# Designing a minibinder against an anti-sigma factor antagonist

The target is an anti-sigma factor antagonist from the FCB group of bacteria.

Target sequence: MSISTHEKDGVVILEPEGKIMGGPEATELRNRLYELISTDNKKVVIDLSHVEWMNSTGLGILISGMTSLRNNEGELKLANISEKVANLFEITKLDNVFEAYDSADDAVGSFA

Starting binder sequence: RFRAEFERVRTREDAVAFLERNGDAMQRAFNRMAPGISEEEYARYDEDMYRLYAVMVNPEALADILRNRAAILRFLERLDAQ

Predicted complex (target, then binder):
């Protein structure tokens, strides 16, 4: 399975699907982010609108990706996070660390 | 193993190093444990994993980890048994 990917205004948008819990969906997201960073993509949006659930494995992948992008003068932004994930971000104070937007278009616009 | 190493964590840098050494192994152990626990226990332990990972990017996360130290140590003891 490959993650749907497209580009808008110089920003790469990844659209993972399913449950990101340490199985194939998580592995594919990790690999895709690695590929984007390795090919000098600096502006990445993860659109979570089709993600049913993301556990701490998924969080680790997002943290790794964000850290790598920031080290290369880029940024990783999130779109369409679920209420459940948003609550976990609030409890752990990650809502001050990740930039999350109500839509992928809003996240792309924020890079301008 | 995880419990013993976490007992030595005092600073954020210690916590980051702990996760760099042990994060993948802890996730694998958690995946092995997940079928044998209730959904309520899983959610509680997954929240503890979130707290731990938050330290990589949020300087304030260490205080939250230390506030929840006893629960995290119990979780890590369960992971050590996996």
């Amino acid at each position: 399975m490959s993650i749907s990917t497209h580009e808008k205004d110089g920003v790469v948008i990844l659209e993972p699907e399913g449950k990101i819990m340490g199985g194939p969906e998580a592995t594919e997201l990790r690999n895709r982010l690695y590929e984007l960073i390795s090919t000098d993509n600096k502006k990445v949006v993860i659109d979570l609108s089709h993600v049913e659930w993301m556990n701490s494995t998924g969080l680790g992948i997002l943290i790794s990706g964000m850290t790598s992008l920031r080290n290369n003068e880029g940024e990783l932004k999130l779109a369409n996070i679920s209420e459940k994930v948003a609550n976990l971000f609030e409890i752990t104070k990650l809502d001050n660390v990740f930039e999350a937007y109500d839509s992928a278009d809003d996240a792309v616009g924020s890079f301008a | 193993r995880f419990r013993a190493e976490f007992e030595r964590v005092r600073t954020r840098e210690d916590a980051v190093a702990f996760l760099e050494r042990n994060g993948d192994a802890m996730q694998r152990a958690f995946n092995r444990m997940a079928p044998g626990i209730s959904e309520e226990e899983y959610a509680r332990y997954d929240e503890d994993m979130y707290r731990l990972y938050a330290v990589m990017v949020n300087p304030e996360a260490l205080a939250d980890i230390l506030r929840n130290r006893a629960a995290i140590l119990r979780f890590l003891e369960r992971l050590d048994a996996q």

Every structure and binding outcome here is a computed prediction, with no experimental measurement behind it.

## 1. Asp46→Tyr

The starting design is the first template, meaning the best design so far. Its Asp46, in helix 3, rests against target Asn55 and hydrogen-bonds to both the backbone and side chain of target Ser56. With Asp46→Tyr, the binder may well bind far less avidly. The mutant has no reliably modelled pose, but a bulky ring probably cannot reproduce the compact carboxylate's hydrogen bonds. Asp46 stays.

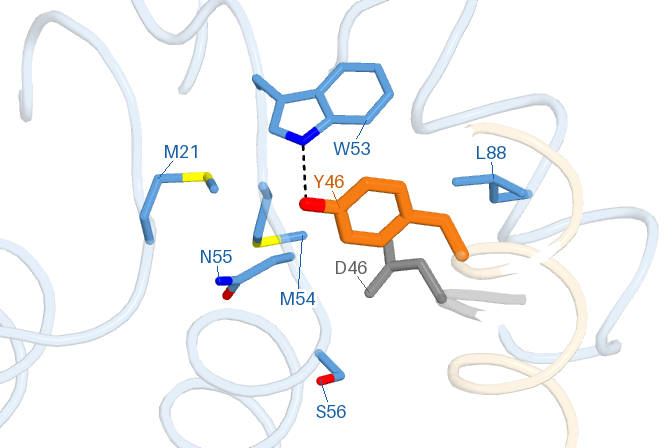
Binder Asp46→Tyr near target Asn55 and Ser56, with the old side chain gray, the new one orange and target residues blue. Throughout, dashed lines are the polar contacts of just the one model drawn; the text follows the consensus of the predictions, so the two can differ.

## 2. Tyr53→Gln and Met56→Arg

Both positions lie in binder helix 3. Tyr53 only grazes target Ser56, Leu59 and Ile63, and Met56 just brushes Ile63. With these mutations in place, the target is predicted to be engaged better than by the template.

Gln53 settles against Leu59, while Arg56 lies on Ile63 and hydrogen-bonds to target Ser64. Firmer contacts replacing marginal ones probably explain the gain, though neither mutation can be credited alone. This mutant becomes the template.

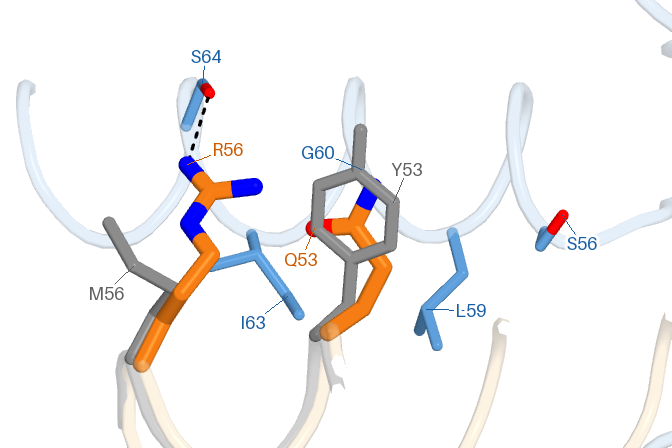
Binder Tyr53→Gln and Met56→Arg beside target Leu59, Ile63 and Ser64.

## 3. Asn58→Leu

Binder Asn58, in the loop after helix 3, hydrogen-bonds to the backbone of target Lys93. For binding, Asn58→Leu is predicted to be favorable.

Leucine gives up that bond and nestles against target Lys93 and Val97. Valine and the hydrocarbon stem of lysine offer a nonpolar surface, and covering it seems worth more than a hydrogen bond that water could also supply. Leu58 joins the template.

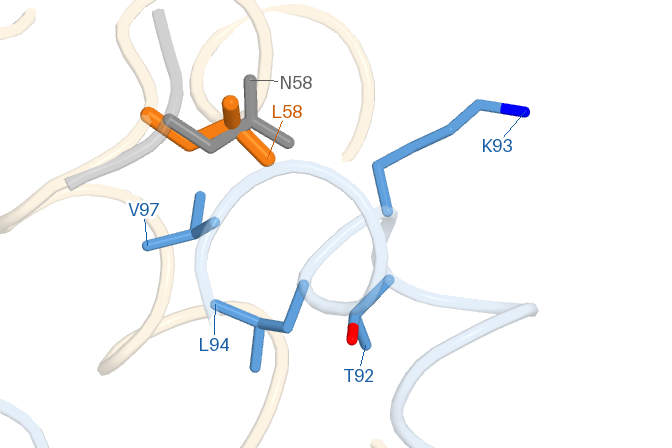
Binder Asn58→Leu beside target Lys93 and Val97.

## 4. Tyr45→Phe and Leu58→Asn

Binder Tyr45, in helix 3, has no lasting target contact, while Leu58 covers target Lys93 and Val97. Compared with the template, this mutant's predicted binding is weaker.

Phe45 also stays clear of the target, and Asn58 trades the nonpolar contacts for its old backbone bond. That reversal is the likely cost, in agreement with mutant 3. The template is unchanged.

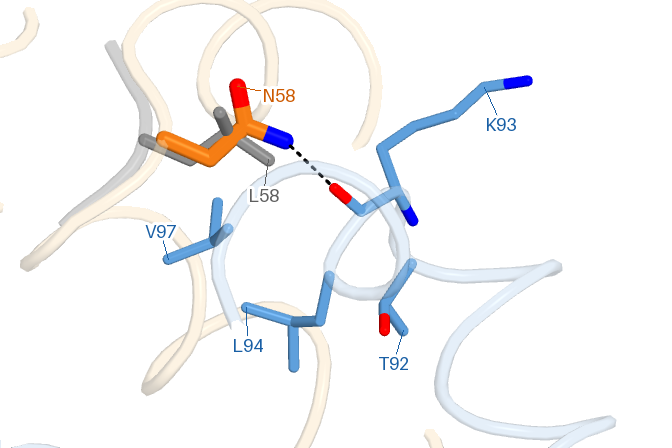
Binder Leu58→Asn near target Lys93 and Val97.

## 5. Gly36→Thr and Tyr50→Met

Binder Gly36, in helix 2, makes no steady target contact. Tyr50, in helix 3, sits among target Asn55, Ser56, Leu59, Leu88 and Phe89 and hydrogen-bonds to the Met54 backbone. With both mutations, the binder may well bind much less avidly.

Thr36 adds no contact. Met50 reaches target Thr92 but loses Phe89 and the hydrogen bond, and binder Glu47 and Gln53 slip off Leu88 and Leu59, respectively. A flexible chain may fill this space poorly. Neither mutation is kept.

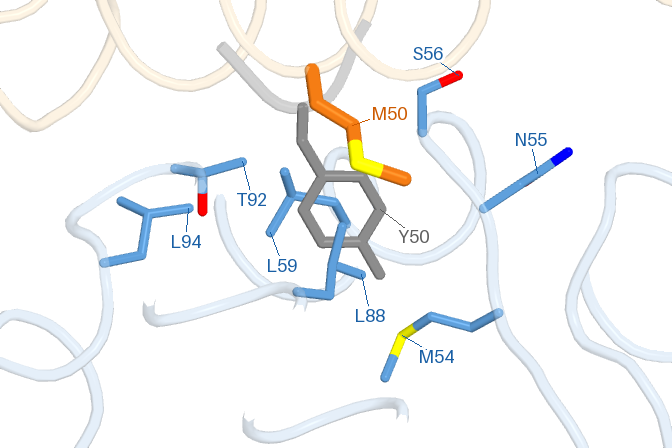
Binder Tyr50→Met among target Met54, Leu59, Leu88 and Thr92.

## 6. Asp14→Glu and Tyr50→Met

Binder Asp14, in helix 2, lacks steady target contacts, while Tyr50 spans the patch from target Met54 to Phe89. With this pair in place, the target is predicted to be engaged far worse than by the template.

Glu14 remains uninvolved. Met50 repeats the previous losses, and binder Ala54 also leaves target Leu94, although Asp46 sits more snugly on Ser56. The mutation shared with mutant 5 is the likely cause. The template stands.

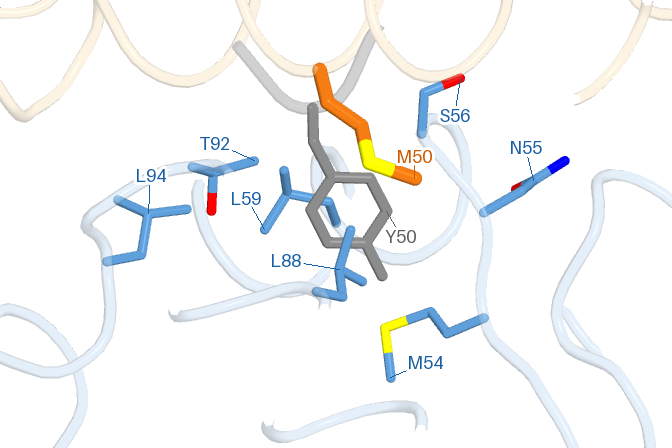
Binder Tyr50→Met near target Ser56, Leu88 and Leu94.

## 7. Tyr42→Trp and Tyr50→Lys

In helix 3 of the template, Tyr42 touches target Trp53 and hydrogen-bonds to Asn55, while Tyr50 meets Leu59, Leu88 and Phe89. The computed effect of this pair is strongly unfavorable.

No dependable pose emerges. Tryptophan lacks tyrosine's hydroxyl, and lysine would bring a charge into largely nonpolar surroundings, so either could be responsible. Both tyrosines stay.

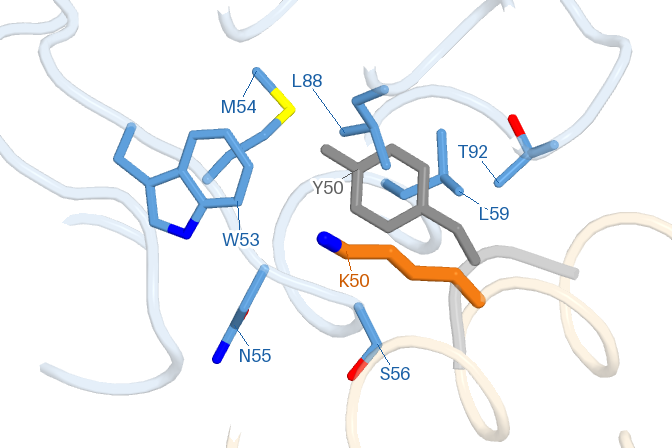
Binder Tyr50→Lys near target Asn55, Leu59 and Leu88.

## 8. Gln27→His and Arg56→Tyr

Binder Gln27, in helix 2, hydrogen-bonds to target Ser56 and Thr57 and leans on the latter. Binder Arg56 lies on target Ile63 and bonds to Ser64 and the Gly60 backbone. Against the template, the double mutant is predicted to bind more strongly.

His27 rests on Ser56 and Thr57, and Tyr56 on Ile63, without the old hydrogen bonds. Binder Gln53 gains contact with target Ser56, including a backbone bond, while Val57 leaves Ile63. Ring packing may outweigh the lost bonds, but this mutant cannot show which ring matters. It becomes the template.

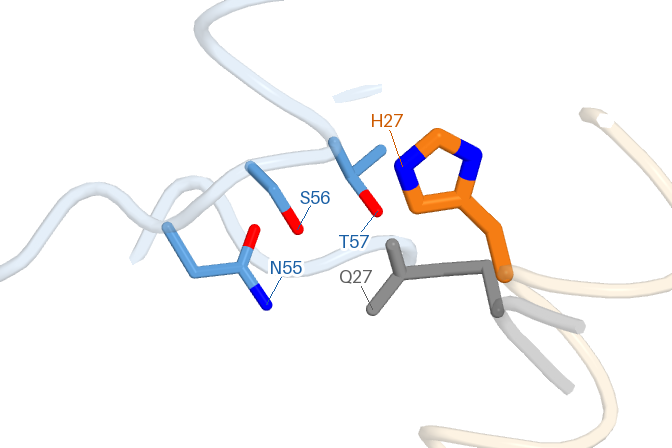
Binder Gln27→His beside target Asn55, Ser56 and Thr57.

## 9. Tyr56→Arg

Binder Tyr56 rests on target Ile63. With Tyr56→Arg, the binder may well bind much as before.

Arginine keeps that contact and regains its bonds to target Gly60 and Ser64. Binder Glu47 and Val57 pick up target Ile91 and Ile63, respectively, while Gln53 releases Ser56. These changes appear to balance, which points to His27 as the source of mutant 8's gain. The template keeps Tyr56.

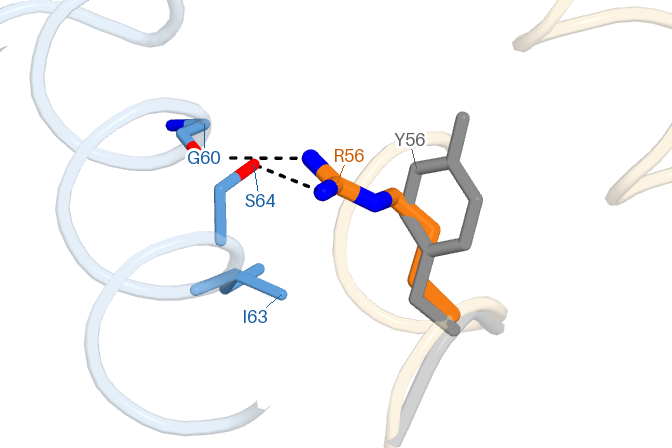
Binder Tyr56→Arg beside target Gly60, Ile63 and Ser64.

## 10. His27→Gln and Leu58→Asn

Binder His27 lies against target Ser56 and Thr57, and Leu58 now touches target Lys93, Leu94 and Val97. With both mutations in place, the target is predicted to be engaged far worse than by the template.

Gln27 recovers its hydrogen bonds, and Asn58 bonds to the backbones of target Thr92 and Lys93. However, Asn58 misses Leu94, and binder Gln53 leaves Leu59. The added polar contacts apparently cannot repay the lost packing, and the template stands.

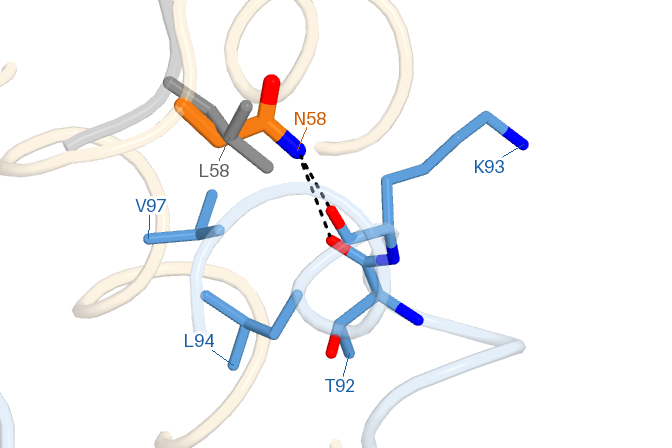
Binder Leu58→Asn beside target Thr92, Lys93, Leu94 and Val97.

## 11. His27→Gln

Here the only mutation replaces the binder ring that covers target Ser56 and Thr57. The predicted effect of His27→Gln is unfavorable.

Glutamine touches and hydrogen-bonds to both residues. Elsewhere, binder Gln53 loses target Leu59, and Val57 replaces Tyr56 on Ile63. The rigid histidine may seat the binder better, or glutamine's bonds may barely repay the cost of displacing water. His27 stays.

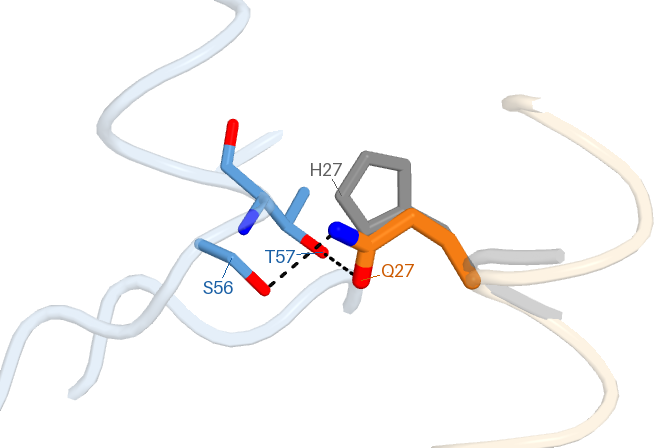
Binder His27→Gln against target Ser56 and Thr57.

## 12. Arg10→Glu and His27→Gln

Binder Arg10 occupies a loop without steady target contact, while His27 meets target Ser56 and Thr57. Relative to the template, predicted binding is much weaker.

Gln27 again forms its hydrogen bonds, and binder Gln53 again loses target Leu59. The drop exceeds that of His27→Gln alone, hinting that the charge reversal also costs something. Glu10 makes no target contact that would explain this. Neither mutation is carried forward.

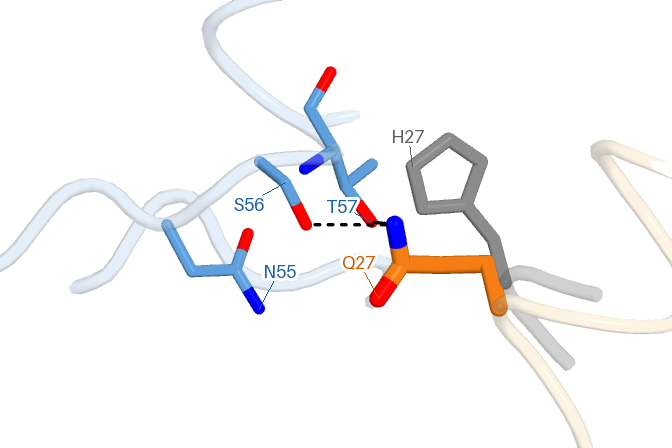
Binder His27→Gln near target Asn55, Ser56 and Thr57.

## 13. Pro35→Glu and Tyr56→Arg

Binder Pro35, in helix 2, has no persistent target partner, and Tyr56 lies on target Ile63. With these mutations, the binder may well bind about as avidly as before.

Glu35 gains no contact, and Arg56 reproduces the exchanges seen in mutant 9. Position 35 seems to tolerate glutamate, and either long side chain at 56 can cover Ile63. The template is retained.

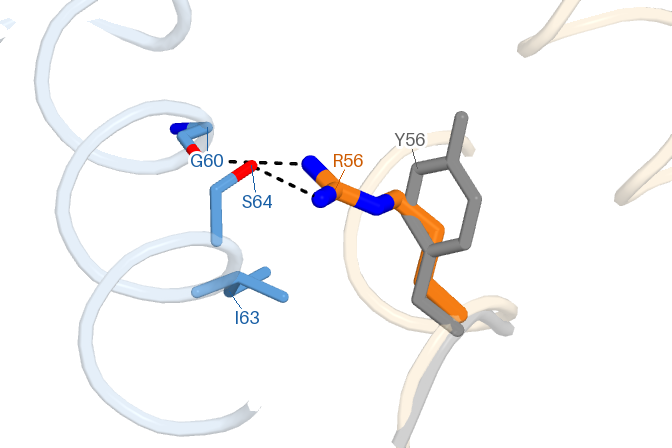
Binder Tyr56→Arg near target Gly60, Ile63 and Ser64.

## 14. Tyr50→Met and Tyr56→Arg

In this template, Tyr50 still sits among target Asn55, Ser56, Leu59, Leu88 and Phe89, though without its bond to Met54. Binder Tyr56 touches target Ile63. With the pair in place, the target is predicted to be engaged far less well.

Arg56 makes its usual bonds, but Met50 swaps Phe89 for Thr92. Binder Glu47 loses target Leu88, and Met49 loses target Ser56. Since Tyr56→Arg alone changes little, methionine is the probable cause. Both tyrosines remain.

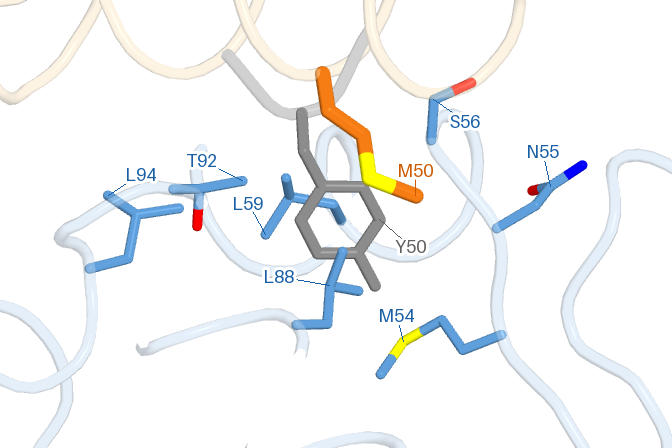
Binder Tyr50→Met among target Ser56, Leu59, Leu88 and Thr92.

## 15. His27→Gln and Tyr50→Met

Binder His27 and Tyr50 both touch target Ser56, with His27 extending to Thr57 and Tyr50 to the nonpolar patch around Leu88. Replacing both is predicted to be strongly unfavorable.

Gln27 holds only Thr57, and Met50 misses Phe89. Binder Glu47, Met49 and Gln53 also lose packing contacts. Both mutations may contribute by loosening the fit around target Ser56. The template is unchanged.

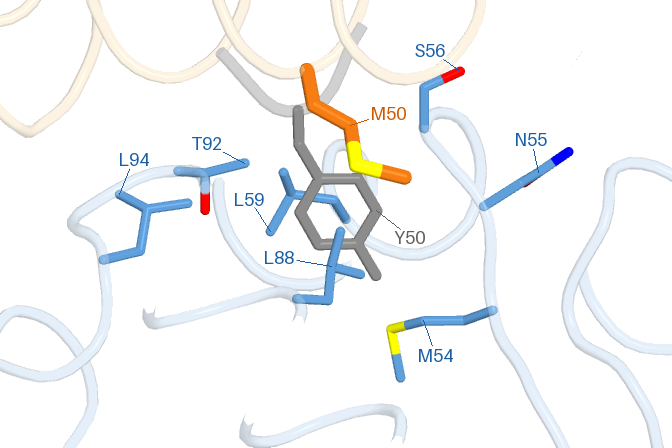
Binder Tyr50→Met beside target Asn55, Ser56 and Leu59.

## 16. Arg12→Phe and Tyr50→Met

Binder Arg12, in helix 2, makes no steady target contact, whereas Tyr50 reaches target Leu59, Leu88 and Phe89. Against the template, this mutant's computed binding is far weaker.

Phe12 finds no target partner, and Met50 again exchanges Phe89 for Thr92. Binder Glu47 shifts from target Leu88 to Ile91, while Gln53 and Ala54 lose their nonpolar partners. The recurring pattern implicates position 50, and the template stands.

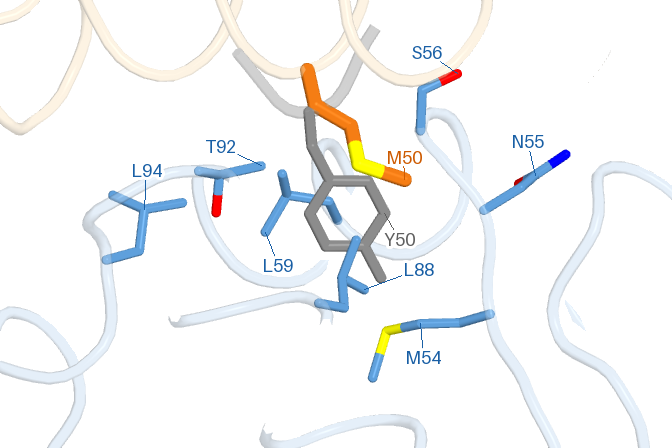
Binder Tyr50→Met near target Leu88, Thr92 and Leu94.

## 17. Val57→Glu and Leu58→Arg

At the end of binder helix 3, Val57 touches target Met66 and Val97, and the adjoining Leu58 covers Lys93, Leu94 and Val97. With both mutations, the binder may well bind far less avidly.

Glu57 keeps valine's partners and hydrogen-bonds to target Thr67. Arg58 bonds to the Thr92 and Lys93 backbones, but loses Leu94 and brings its positive charge close to that of Lys93. Repulsion and the cost of placing charges on a nonpolar surface are both plausible explanations. Val57 and Leu58 stay.

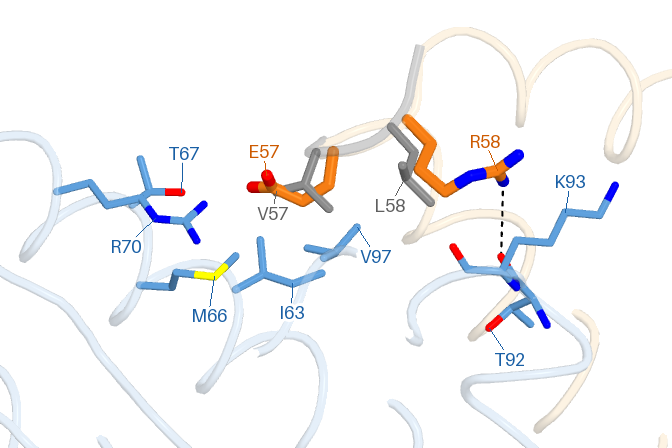
Binder Val57→Glu and Leu58→Arg near target Met66, Thr67, Lys93 and Val97.

## 18. Tyr50→Met

This mutant changes only binder Tyr50, which lies among target Asn55, Ser56, Leu59, Leu88 and Phe89. With Tyr50→Met in place, the target is predicted to be engaged far worse than by the template.

Methionine again reaches Thr92 instead of Phe89, and binder Glu47 and Gln53 lose their contacts with the two leucines. This mutation alone is therefore enough for a large drop. Because Tyr50 has no Met54 bond to lose in this template, its broad, rigid ring is probably what matters. Tyr50 stays.

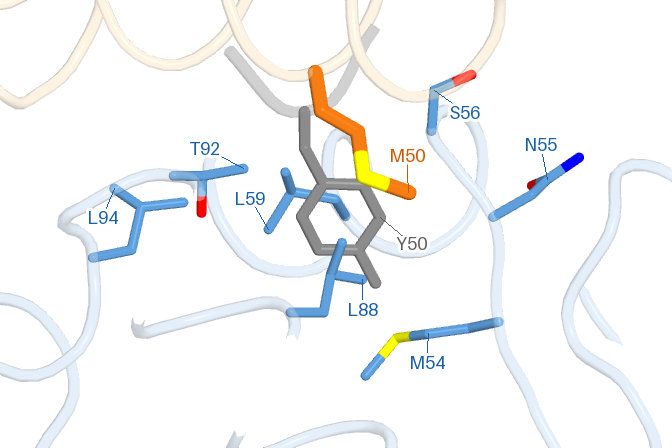
Binder Tyr50→Met among target Asn55, Leu59, Leu88 and Thr92.

## 19. Asp46→Ser

Binder Asp46 still rests on target Asn55 and hydrogen-bonds to the backbone and side chain of Ser56. For binding, Asp46→Ser is predicted to be strongly unfavorable.

Serine touches only target Trp53. Binder Tyr42 switches its hydrogen bond from Asn55 to Trp53, and Asn31 gains one to the target Met21 backbone, while Tyr56 and Val57 lose Ile63 and Met66, respectively. With both a larger and a smaller replacement faring poorly, aspartate's particular reach and charge seem to anchor the interface. Asp46 stays.

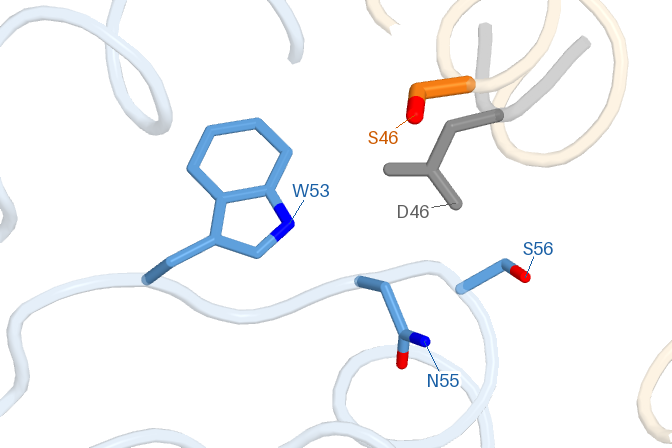
Binder Asp46→Ser near target Trp53, Asn55 and Ser56.

## What this target wants from a binder

The best design overall is mutant 8, which differs from the start by Gln27→His, Tyr53→Gln, Met56→Tyr and Asn58→Leu. Its interface is modelled with confidence, and its predicted binding is far better than the starting design's.

Final binder sequence: RFRAEFERVRTREDAVAFLERNGDAMHRAFNRMAPGISEEEYARYDEDMYRLQAVYVLPEALADILRNRAAILRFLERLDAQ

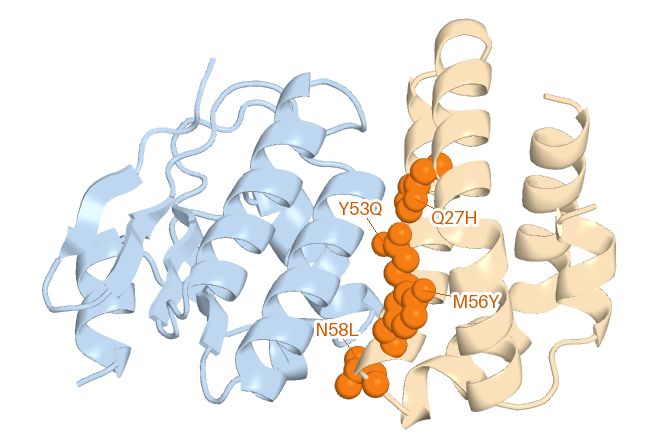
The final complex, with the target pale blue, the binder pale orange and side chains that differ from the start as orange spheres.

The predictions favor an interface carried by binder helix 3, with two anchors. Asp46 supplies a short carboxylate that hydrogen-bonds to target Ser56, and Tyr50 lays an aromatic ring against Leu59, Leu88 and Phe89. Nearby, binder Tyr42 bonds to target Asn55, though its contribution is never isolated.

Around these anchors, the models favor close packing: binder His27 on target Ser56 and Thr57, and nonpolar Val57 and Leu58 on the patch formed by Met66, Leu94, Val97 and the stem of Lys93. Binder Gln53 fits against target Leu59, although it arrives as part of a pair. Binder position 56 accepts either tyrosine or arginine over Ile63.

The predictions argue against replacing Asp46 with serine or tyrosine, exchanging Tyr50 for methionine, or charging binder positions 57 and 58 together. They also discourage trading packing for hydrogen bonds at binder positions 27 and 58, where the extra bonds come with weaker predicted binding.